Client: My target is a flagellar brake protein. The site offers an exposed strand edge and a hydrophobic patch ringed by charges, so a binder must satisfy backbone, greasy surface and polar rim together.

The target sequence is: MAGTVWSVDADRGRIAFDIEPNDPQLPALVEADEANAVAYLDSVKVQFDLQDLLLVRSPRATALQARLPRRIYRFQRRAAYRVRTLERSSPTAVLRHPAMPEMKLALRVVDVSIGGCALLLPPDVPPLPLGSLVQGVMFELDSDTRFDAALRLQHVTSLGHSEGGLRLGCELQGLGTGAERTLQRYIDHTQKRRRLLSLD

My starting minibinder, 82 residues long, is: SRRRRRRTENGIETLVDFEAILRVNGKRFQIEIKEFVRDDEEAKEVIKERLRPYFPDLRELGVDIEELVENIFSLYYMAVNQ

In silico complex, binder last:
């Protein structure tokens, strides 16, 4: 069974997944005495037993939460709460291509946490070398959220034939205290906005 | 929004429609909610009321009732806001 990690609550040791409502393995998971998960946290593969399962099912959506074993709490802190950005605000990272410094790129930011982000690389842009460190990246997630940081490219994922391009999984580095607070405020605010939009 | 709404004399209400299943130490607890509510706090109150028959068992297992209510609501919220 496959799911998308939706959130990690490091303080409470919980992880939540977005599950396809009609996944045929879901009934077996609910009835099983034991469950195991494989997830990727900032490009690190983590395997763990799922404890204290909480499943919520609505007519069109299903989500699952579980307690994480104590021994992997360190990975949780690095995986900090991650939120999908609000498309309407045109969340953007501006950087220079590390192999072609005269090429200035404005890349879409898909999601963000205090420790990382995901960027979309268009298919017509030369690939960035894995492990590249790009300094002086300017982020604008909305009109109130602007900061500079460095990026280290950790993971590259193909978006498939129908979408084209690459998803760049990046580690954020060089956040000053002010930038960190600004980013955390955005993360908290964006989560709350998504809750409000669901009531509309 | 995927959620159904209705207008009443006292304002707009939203249908909260979900099932929650909790497994802790081999014990299974299940609630089902299908009710119109005015806001998030009313939804949490409905969740708490549905859990009330299980409070003794949940407390014996060391489950924090208020935390559980918040967890169920938050997980529901995430599920419907994709």
């Amino acid at each position: 069974m496959a799911g998308t990690v939706w959130s990690v609550d490091a303080d409470r040791g919980r992880i939540a997944f977005d599950i396809e409502p009609n996944d045929p393995q879901l009934p077996a998971l609910v009835e099983a005495d034991e469950a195991n998960a494989v997830a990727y946290l900032d490009s690190v593969k983590v395997q763990f037993d799922l404890q204290d399962l909480l499943l919520v099912r609505s007519p069109r959506a299903t989500a699952l939460q579980a307690r994480l074993p104590r021994r992997i709490y360190r990975f949780q802190r690095r995986a900090a709460y991650r939120v999908r950005t609000l498309e309407r605000s045109s969340p953007t990272a501006v950087l220079r291509h590390p192999a072609m410094p005269e090429m200035k790129l404005a890349l879409r930011v898909v999601d963000v946490s205090i420790g990382g982000c995901a960027l979309l690389l268009p298919p017509d842009v030369p690939p960035l070398p894995l492990g590249s460190l790009v300094q002086g990246v300017m982020f604008e997630l909305d009109s109130d959220t602007r900061f500079d940081a460095a990026l280290r490219l950790q993971h590259v994922t193909s978006l498939g034939h129908s979408e084209g391009g690459l998803r760049l999984g990046c580690e954020l580095q060089g956040l000053g205290t002010g930038a960190e607070r600004t980013l955390q405020r955005y993360i908290d605010h964006t989560q709350k906005r998504r809750r409000l939009l669901s009531l509309d | 929004s995927r959620r159904r709404r209705r207008r009443t004399e006292n304002g707009i209400e939203t249908l909260v429609d979900f099932e929650a299943i909790l497994r802790v130490n081999g014990k299974r607890f299940q609630i089902e909610i299908k009710e119109f509510v005015r806001d998030d706090e009313e939804a949490k109150e409905v969740i708490k009321e549905r859990l009330r028959p299980y409070f003794p068992d949940l407390r014996e297992l060391g489950v924090d009732i208020e935390e559980l209510v918040e967890n169920i609501f938050s997980l529901y919220y995430m599920a419907v806001n994709q």

Consultant: All structures and binding changes here are computational predictions, unconfirmed by measurement. The binder's second strand pairs with that edge, its Glu19, Ile21 and Arg23 forming backbone hydrogen bonds to target Arg57, Leu55 and Leu53. Its second helix covers target Leu54, Val56 and Trp6.

Client: What do the binder swaps R5K, I21L and Y77K do?

Consultant: They are predicted to be neutral, so the start remains the incumbent. Binder Leu21 keeps the backbone bond to target Leu55 and the contact with Val30, but stops packing against Leu55. Positions 5 and 77 make no lasting contact before or after.

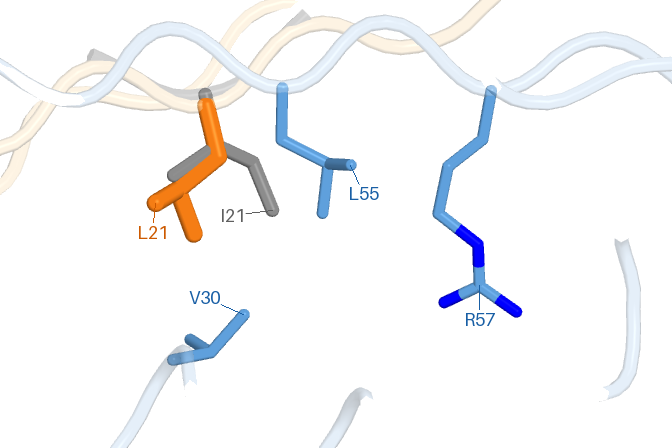
I21L beside target Val30, Leu55 and Arg57, with the old side chain gray, the new one orange and target residues blue. These views use one predicted model apiece and draw its polar contacts as dashes; the discussion ignores those that don't recur across predictions.

Client: How about S1R, A79I and V80L?

Consultant: No change is predicted, and they are dropped. Where Ala79 only grazes the target, the bulkier Ile79 reaches its Arg57, Ala61, Thr62 and Ala63. Binder Arg1 and Leu80 stay unengaged, and Ile21 loses target Val30. Added packing need not improve a design.

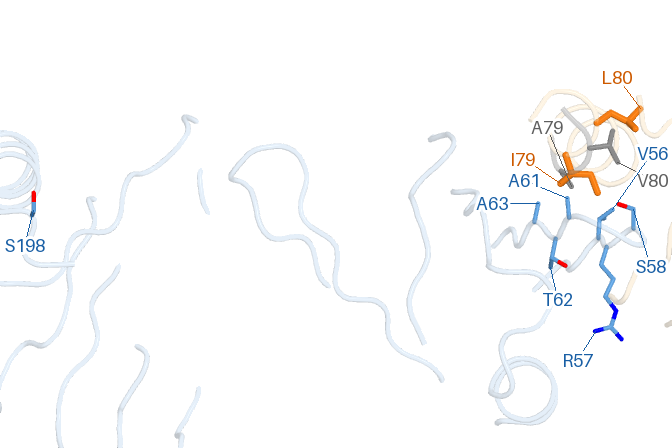
A79I and V80L with target Arg57, Ser58, Ala61 and Ala63.

Client: And A20V, E67Y and F73Q?

Consultant: This variant ties in silico, so the incumbent stays. Helix position 67 trades salt bridges to target Arg12 and Arg14 for tyrosine packing against Arg12. Position 20 remains marginal and 73 is uninvolved, suggesting those bridges are replaceable.

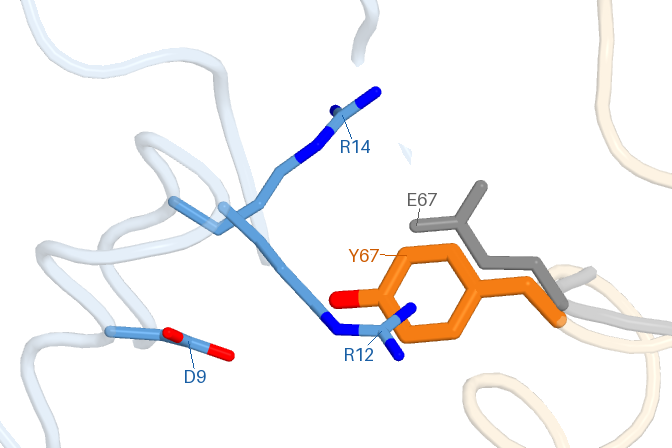
E67Y with target Asp9, Arg12 and Arg14.

Client: What about R23S alone?

Consultant: It is predicted to boost binding and becomes the incumbent. Serine preserves the strand's backbone bond to target Leu53, while binder Arg28 gains a hydrogen bond to the target's Val30 backbone and binder Asn71 meets target Gln65. Removing a long, charged side chain may let its surroundings settle.

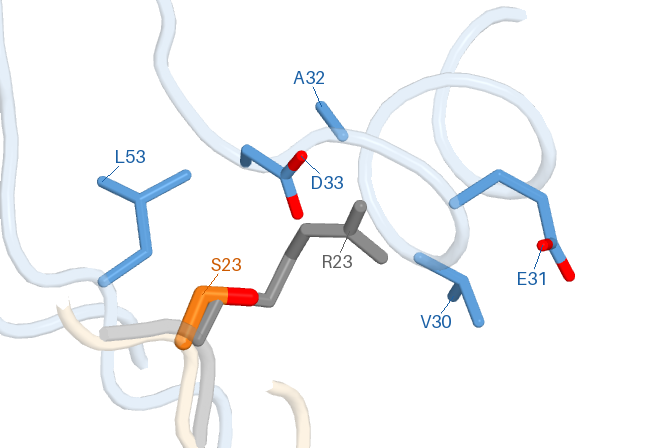
R23S with target Val30, Glu31, Asp33 and Leu53.

Client: What happens with M78G?

Consultant: It is predicted to be neutral and is not kept. Methionine rests against target Trp6, whereas glycine hardly reaches it, so that contact seems to contribute little.

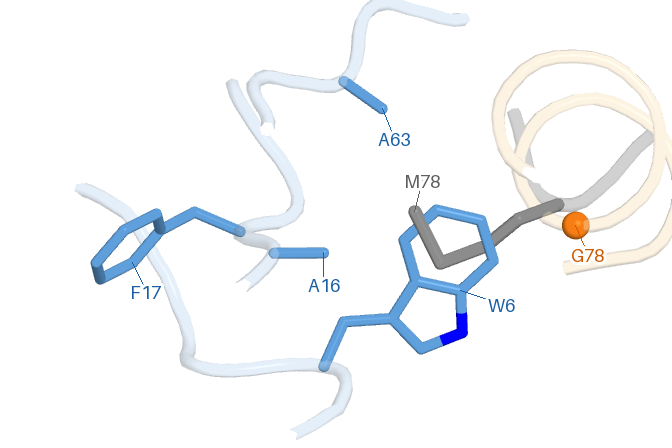
M78G with target Trp6, Ala16 and Ala63.

Client: How do F18L, V24K and L75F fare?

Consultant: They bring a predicted gain, and all carry forward. On the helix, Leu75 touches target Leu54, Val56 and Ala63 through Gln65; Phe75 keeps Val56 and Ala63 and turns toward Trp6, Arg57, Ser58 and Ala61. A flat ring plausibly suits this floor of mostly small side chains.

On the strand, Leu18 retains target Val56 but loses Ser58, Lys24 lies loosely near target Asp33 and Asp52, and Ser23 gives up its bond to target Leu53 while meeting Glu31. No single swap can take the credit.

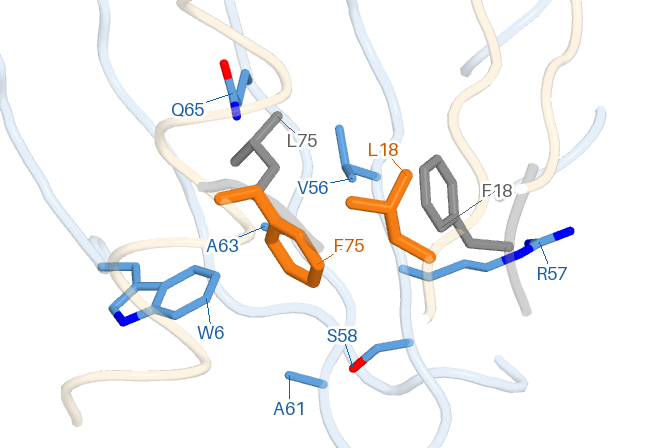
L75F and F18L with target Trp6, Val56, Ser58 and Ala63.

Client: What of E19Q, I21E and L78 in place of methionine, M78L?

Consultant: This variant is expected to be a stronger binder and takes over as incumbent. Both strand positions keep their backbone bonds, although Gln19 loses the salt bridge and packing with target Arg57, and Glu21 packs against target Val30 but no longer Leu55. Leu78 still meets target Trp6. Binder Lys24 now forms a salt bridge with target Asp33, and binder Ser23 bonds to the target's Glu31 backbone, so a better polar fit may be responsible.

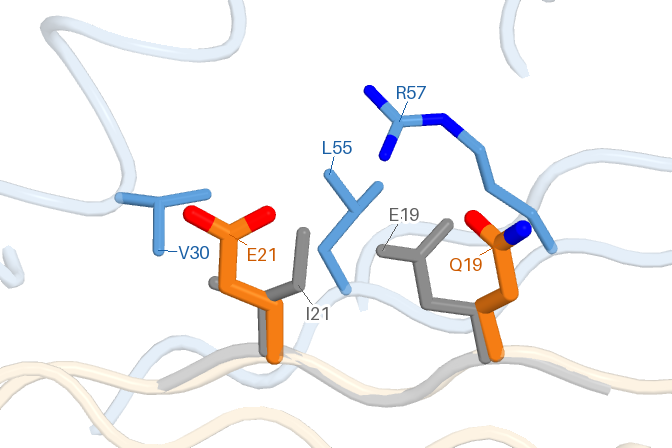
I21E and E19Q with target Val30, Leu55 and Arg57.

Client: And R2K, L18F and L22A?

Consultant: They give a large predicted loss and are discarded. Lys2 lacks arginine's hydrogen bond to target Arg60, Phe18 leaves target Val56, and Ala22 is too short to cover target Leu54 as leucine does. Several anchors loosen together, so the blame cannot be divided.

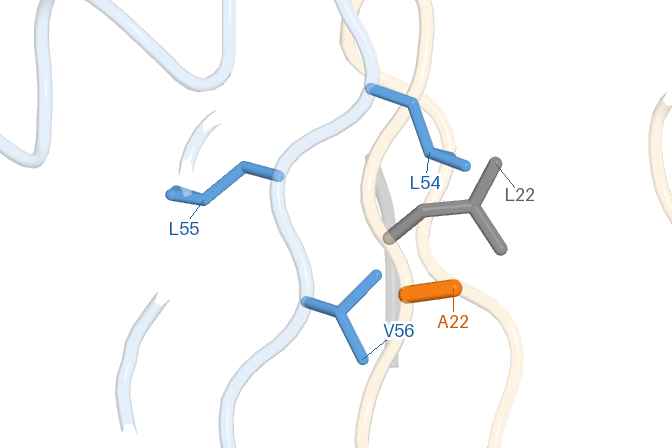
L22A with target Leu54, Leu55 and Val56, the old binder laid onto the new pose.

Client: What do S1D, E21H and E70K do?

Consultant: They are predicted to diminish binding sharply, so the incumbent stands. His21 keeps its backbone bond and adds packing against target Leu55, while positions 1 and 70 remain peripheral. However, binder Leu22, Ser23 and Lys24 lose their holds on target Leu54, Glu31 and Asp33, which may explain the decline.

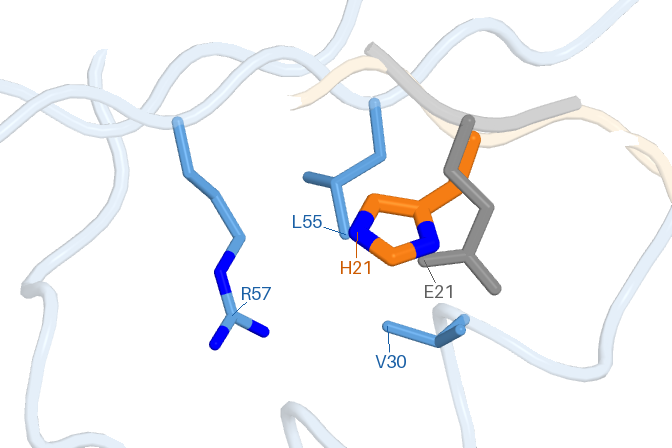
E21H with target Val30, Leu55 and Arg57.

Client: How about Q19E, F75L and L78M?

Consultant: This variant is expected to be a much weaker binder and is set aside. Each swap restores a starting residue, yet no reliable binding arrangement emerges. Losing the broad Phe75 footprint is one plausible cause, though it is not isolated.

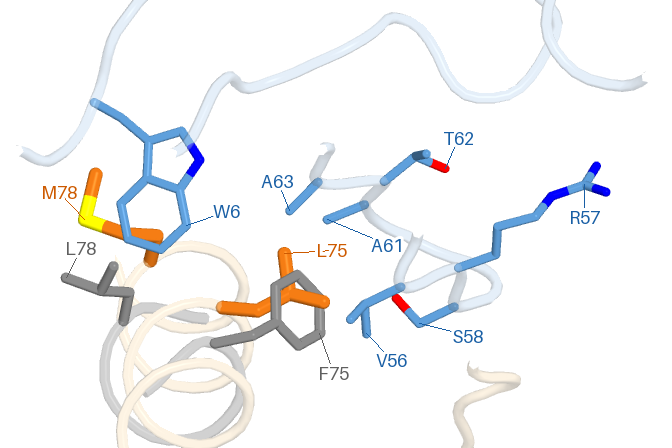
F75L and L78M with target Trp6, Val56, Ala61 and Ala63.

Client: And E70W by itself?

Consultant: It is predicted to be strongly deleterious, so Glu70 stays. That helix residue only brushes target Arg12, yet with tryptophan the binder cannot be placed with confidence. The contacts don't explain this; lost charge complementarity or added bulk might.

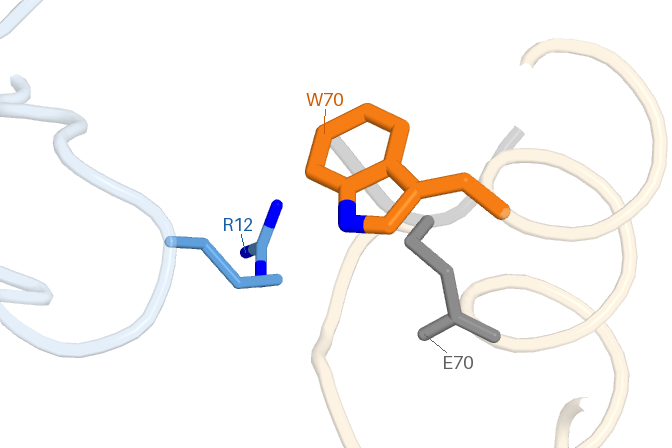
E70W with target Arg12, the variant laid onto the earlier design's pose.

Client: What about D17E, Q19E and L78M?

Consultant: The variant underperforms in silico and is not kept. Glu17 loses target Pro59 and Glu19 loses the backbone bond to target Arg57, while Met78 still reaches target Trp6. The binder shifts, its Glu21 pairing with target Arg57 instead of Leu55. The strand apparently slips out of register.

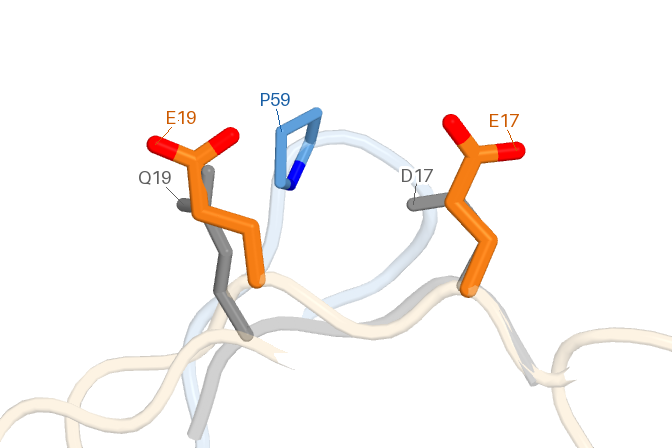
Q19E and D17E with target Pro59, the old binder laid onto the new pose.

Client: How do L22F, L68E and I72V compare?

Consultant: They amount to a predicted loss, leaving the incumbent in place. All three original residues press against target Leu54. Phe22 and Val72 still do, but Glu68 scarcely does, and a carboxylate probably suits that greasy spot poorly. The polar links from binder Ser23 and Lys24 also disappear.

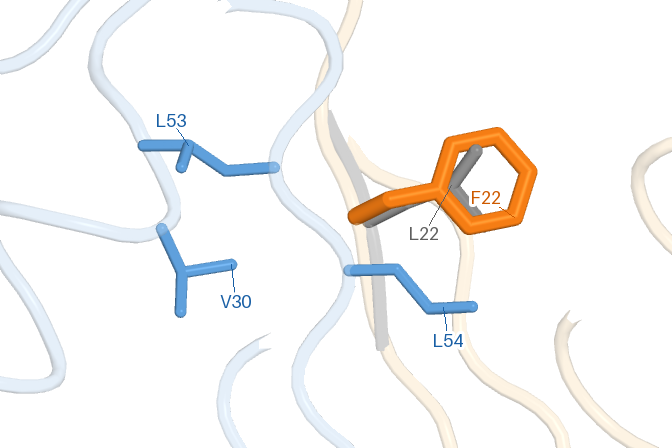
L22F with target Val30, Leu53 and Leu54.

Client: What does L78M do alone?

Consultant: It is predicted to be neutral, and Leu78 stays. Either side chain lies against target Trp6. This suggests that the losses in the earlier variants containing L78M come from the accompanying swaps, which include Q19E both times.

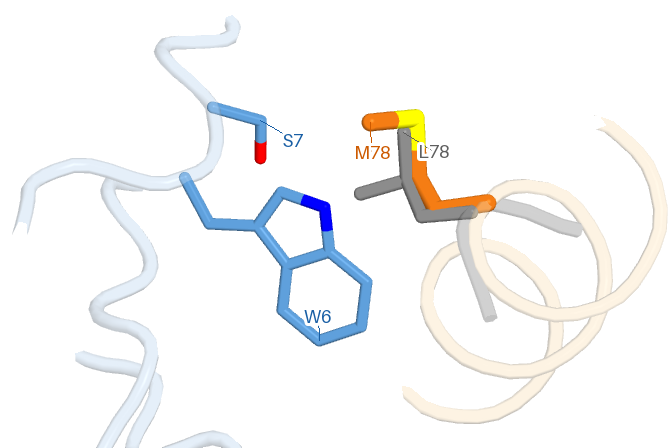
L78M with target Trp6 and Ser7.

Client: And E21L?

Consultant: It underperforms heavily in silico, so Glu21 remains. Glutamate touches target Val30 and pairs with the Leu55 backbone, while the leucine variant has no dependable docked position. Leucine is tolerated in place of isoleucine in the starting design, so context seems to matter. With binder Glu19 gone, a negative charge near target Arg57 may be valuable, although no salt bridge from Glu21 is modelled.

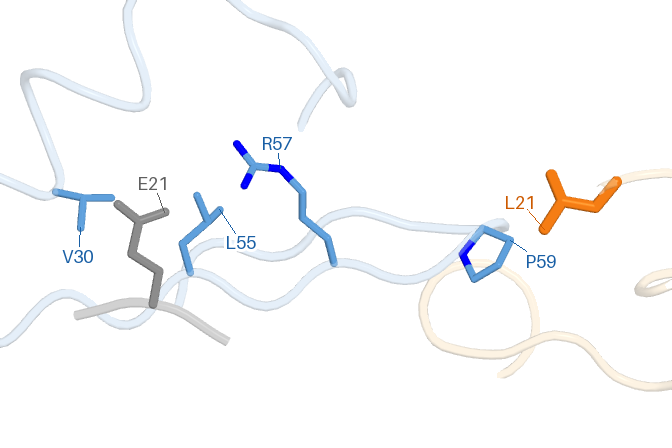
E21L with target Val30, Leu55 and Arg57, the variant laid onto the earlier design's pose.

Client: What happens with L18W, E21I and F75W?

Consultant: They are predicted to diminish binding greatly, and none is kept. Trp18 meets target Ser58 instead of Val56. Trp75, despite its size, loses target Trp6, Arg57 and Ser58. Ile21 adds packing against target Leu55, but binder Lys24 loses its bridge to target Asp33. The rings may be too large, though removing Glu21 could be enough.

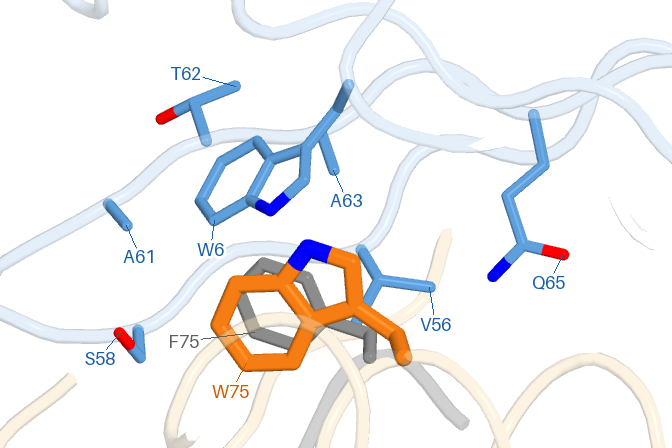
F75W with target Trp6, Val56, Ala61 and Ala63.

Client: How about R2Y, E67Q and E70K?

Consultant: The result is a large predicted loss, and the incumbent holds. No trustworthy complex emerges, so any cause is inferred. The swaps replace the arginine that bonds to target Arg60 and remove acids near target Arg12, where lysine could add repulsion.

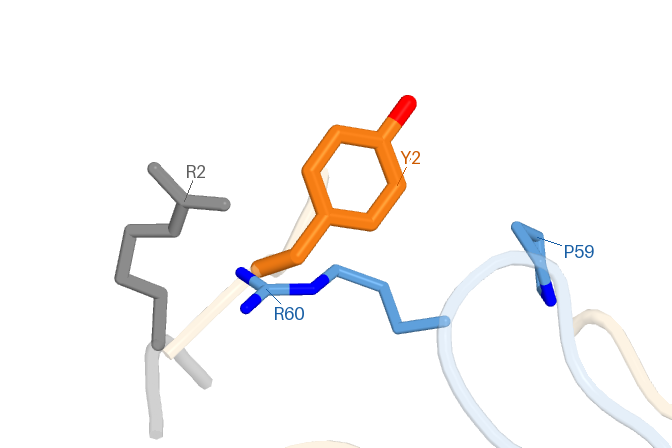
R2Y with target Pro59 and Arg60.

Client: Which design comes out best overall?

Consultant: The one carrying F18L, E19Q, I21E, R23S, V24K, L75F and M78L. It is expected to be a much stronger binder than the start, and its interface is predicted with confidence.

Its sequence is: SRRRRRRTENGIETLVDLQAELSKNGKRFQIEIKEFVRDDEEAKEVIKERLRPYFPDLRELGVDIEELVENIFSFYYLAVNQ

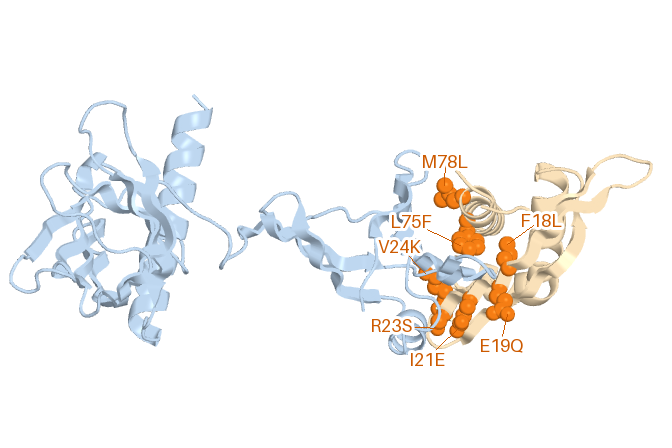
The whole final complex, with the target pale blue, the binder pale orange and side chains that differ from the start as orange spheres.

Client: So what does this target want from a binder?

Consultant: The predictions favor a strand held in register, with binder Gln19 and Glu21 paired to the backbone of target Arg57 and Leu55. They favor hydrophobic cover beside it: binder Leu18 on target Val56, binder Leu22, Leu68 and Ile72 around target Leu54, and binder Phe75 spanning the patch between target Trp6 and Ala61. At the rim, they favor a small Ser23 by target Glu31, a positive Lys24 by target Asp33 and Asp52, and Arg2 by target Arg60.

Single swaps support binder Ser23, Glu21 and Glu70 and show position 78 to be tolerant; the other preferences rest on grouped swaps. The predictions argue against replacing Glu21 or Glu70 with hydrophobic residues and, less directly, against returning glutamate to 19, shrinking 22, charging 68, or putting tryptophan at 18 and 75.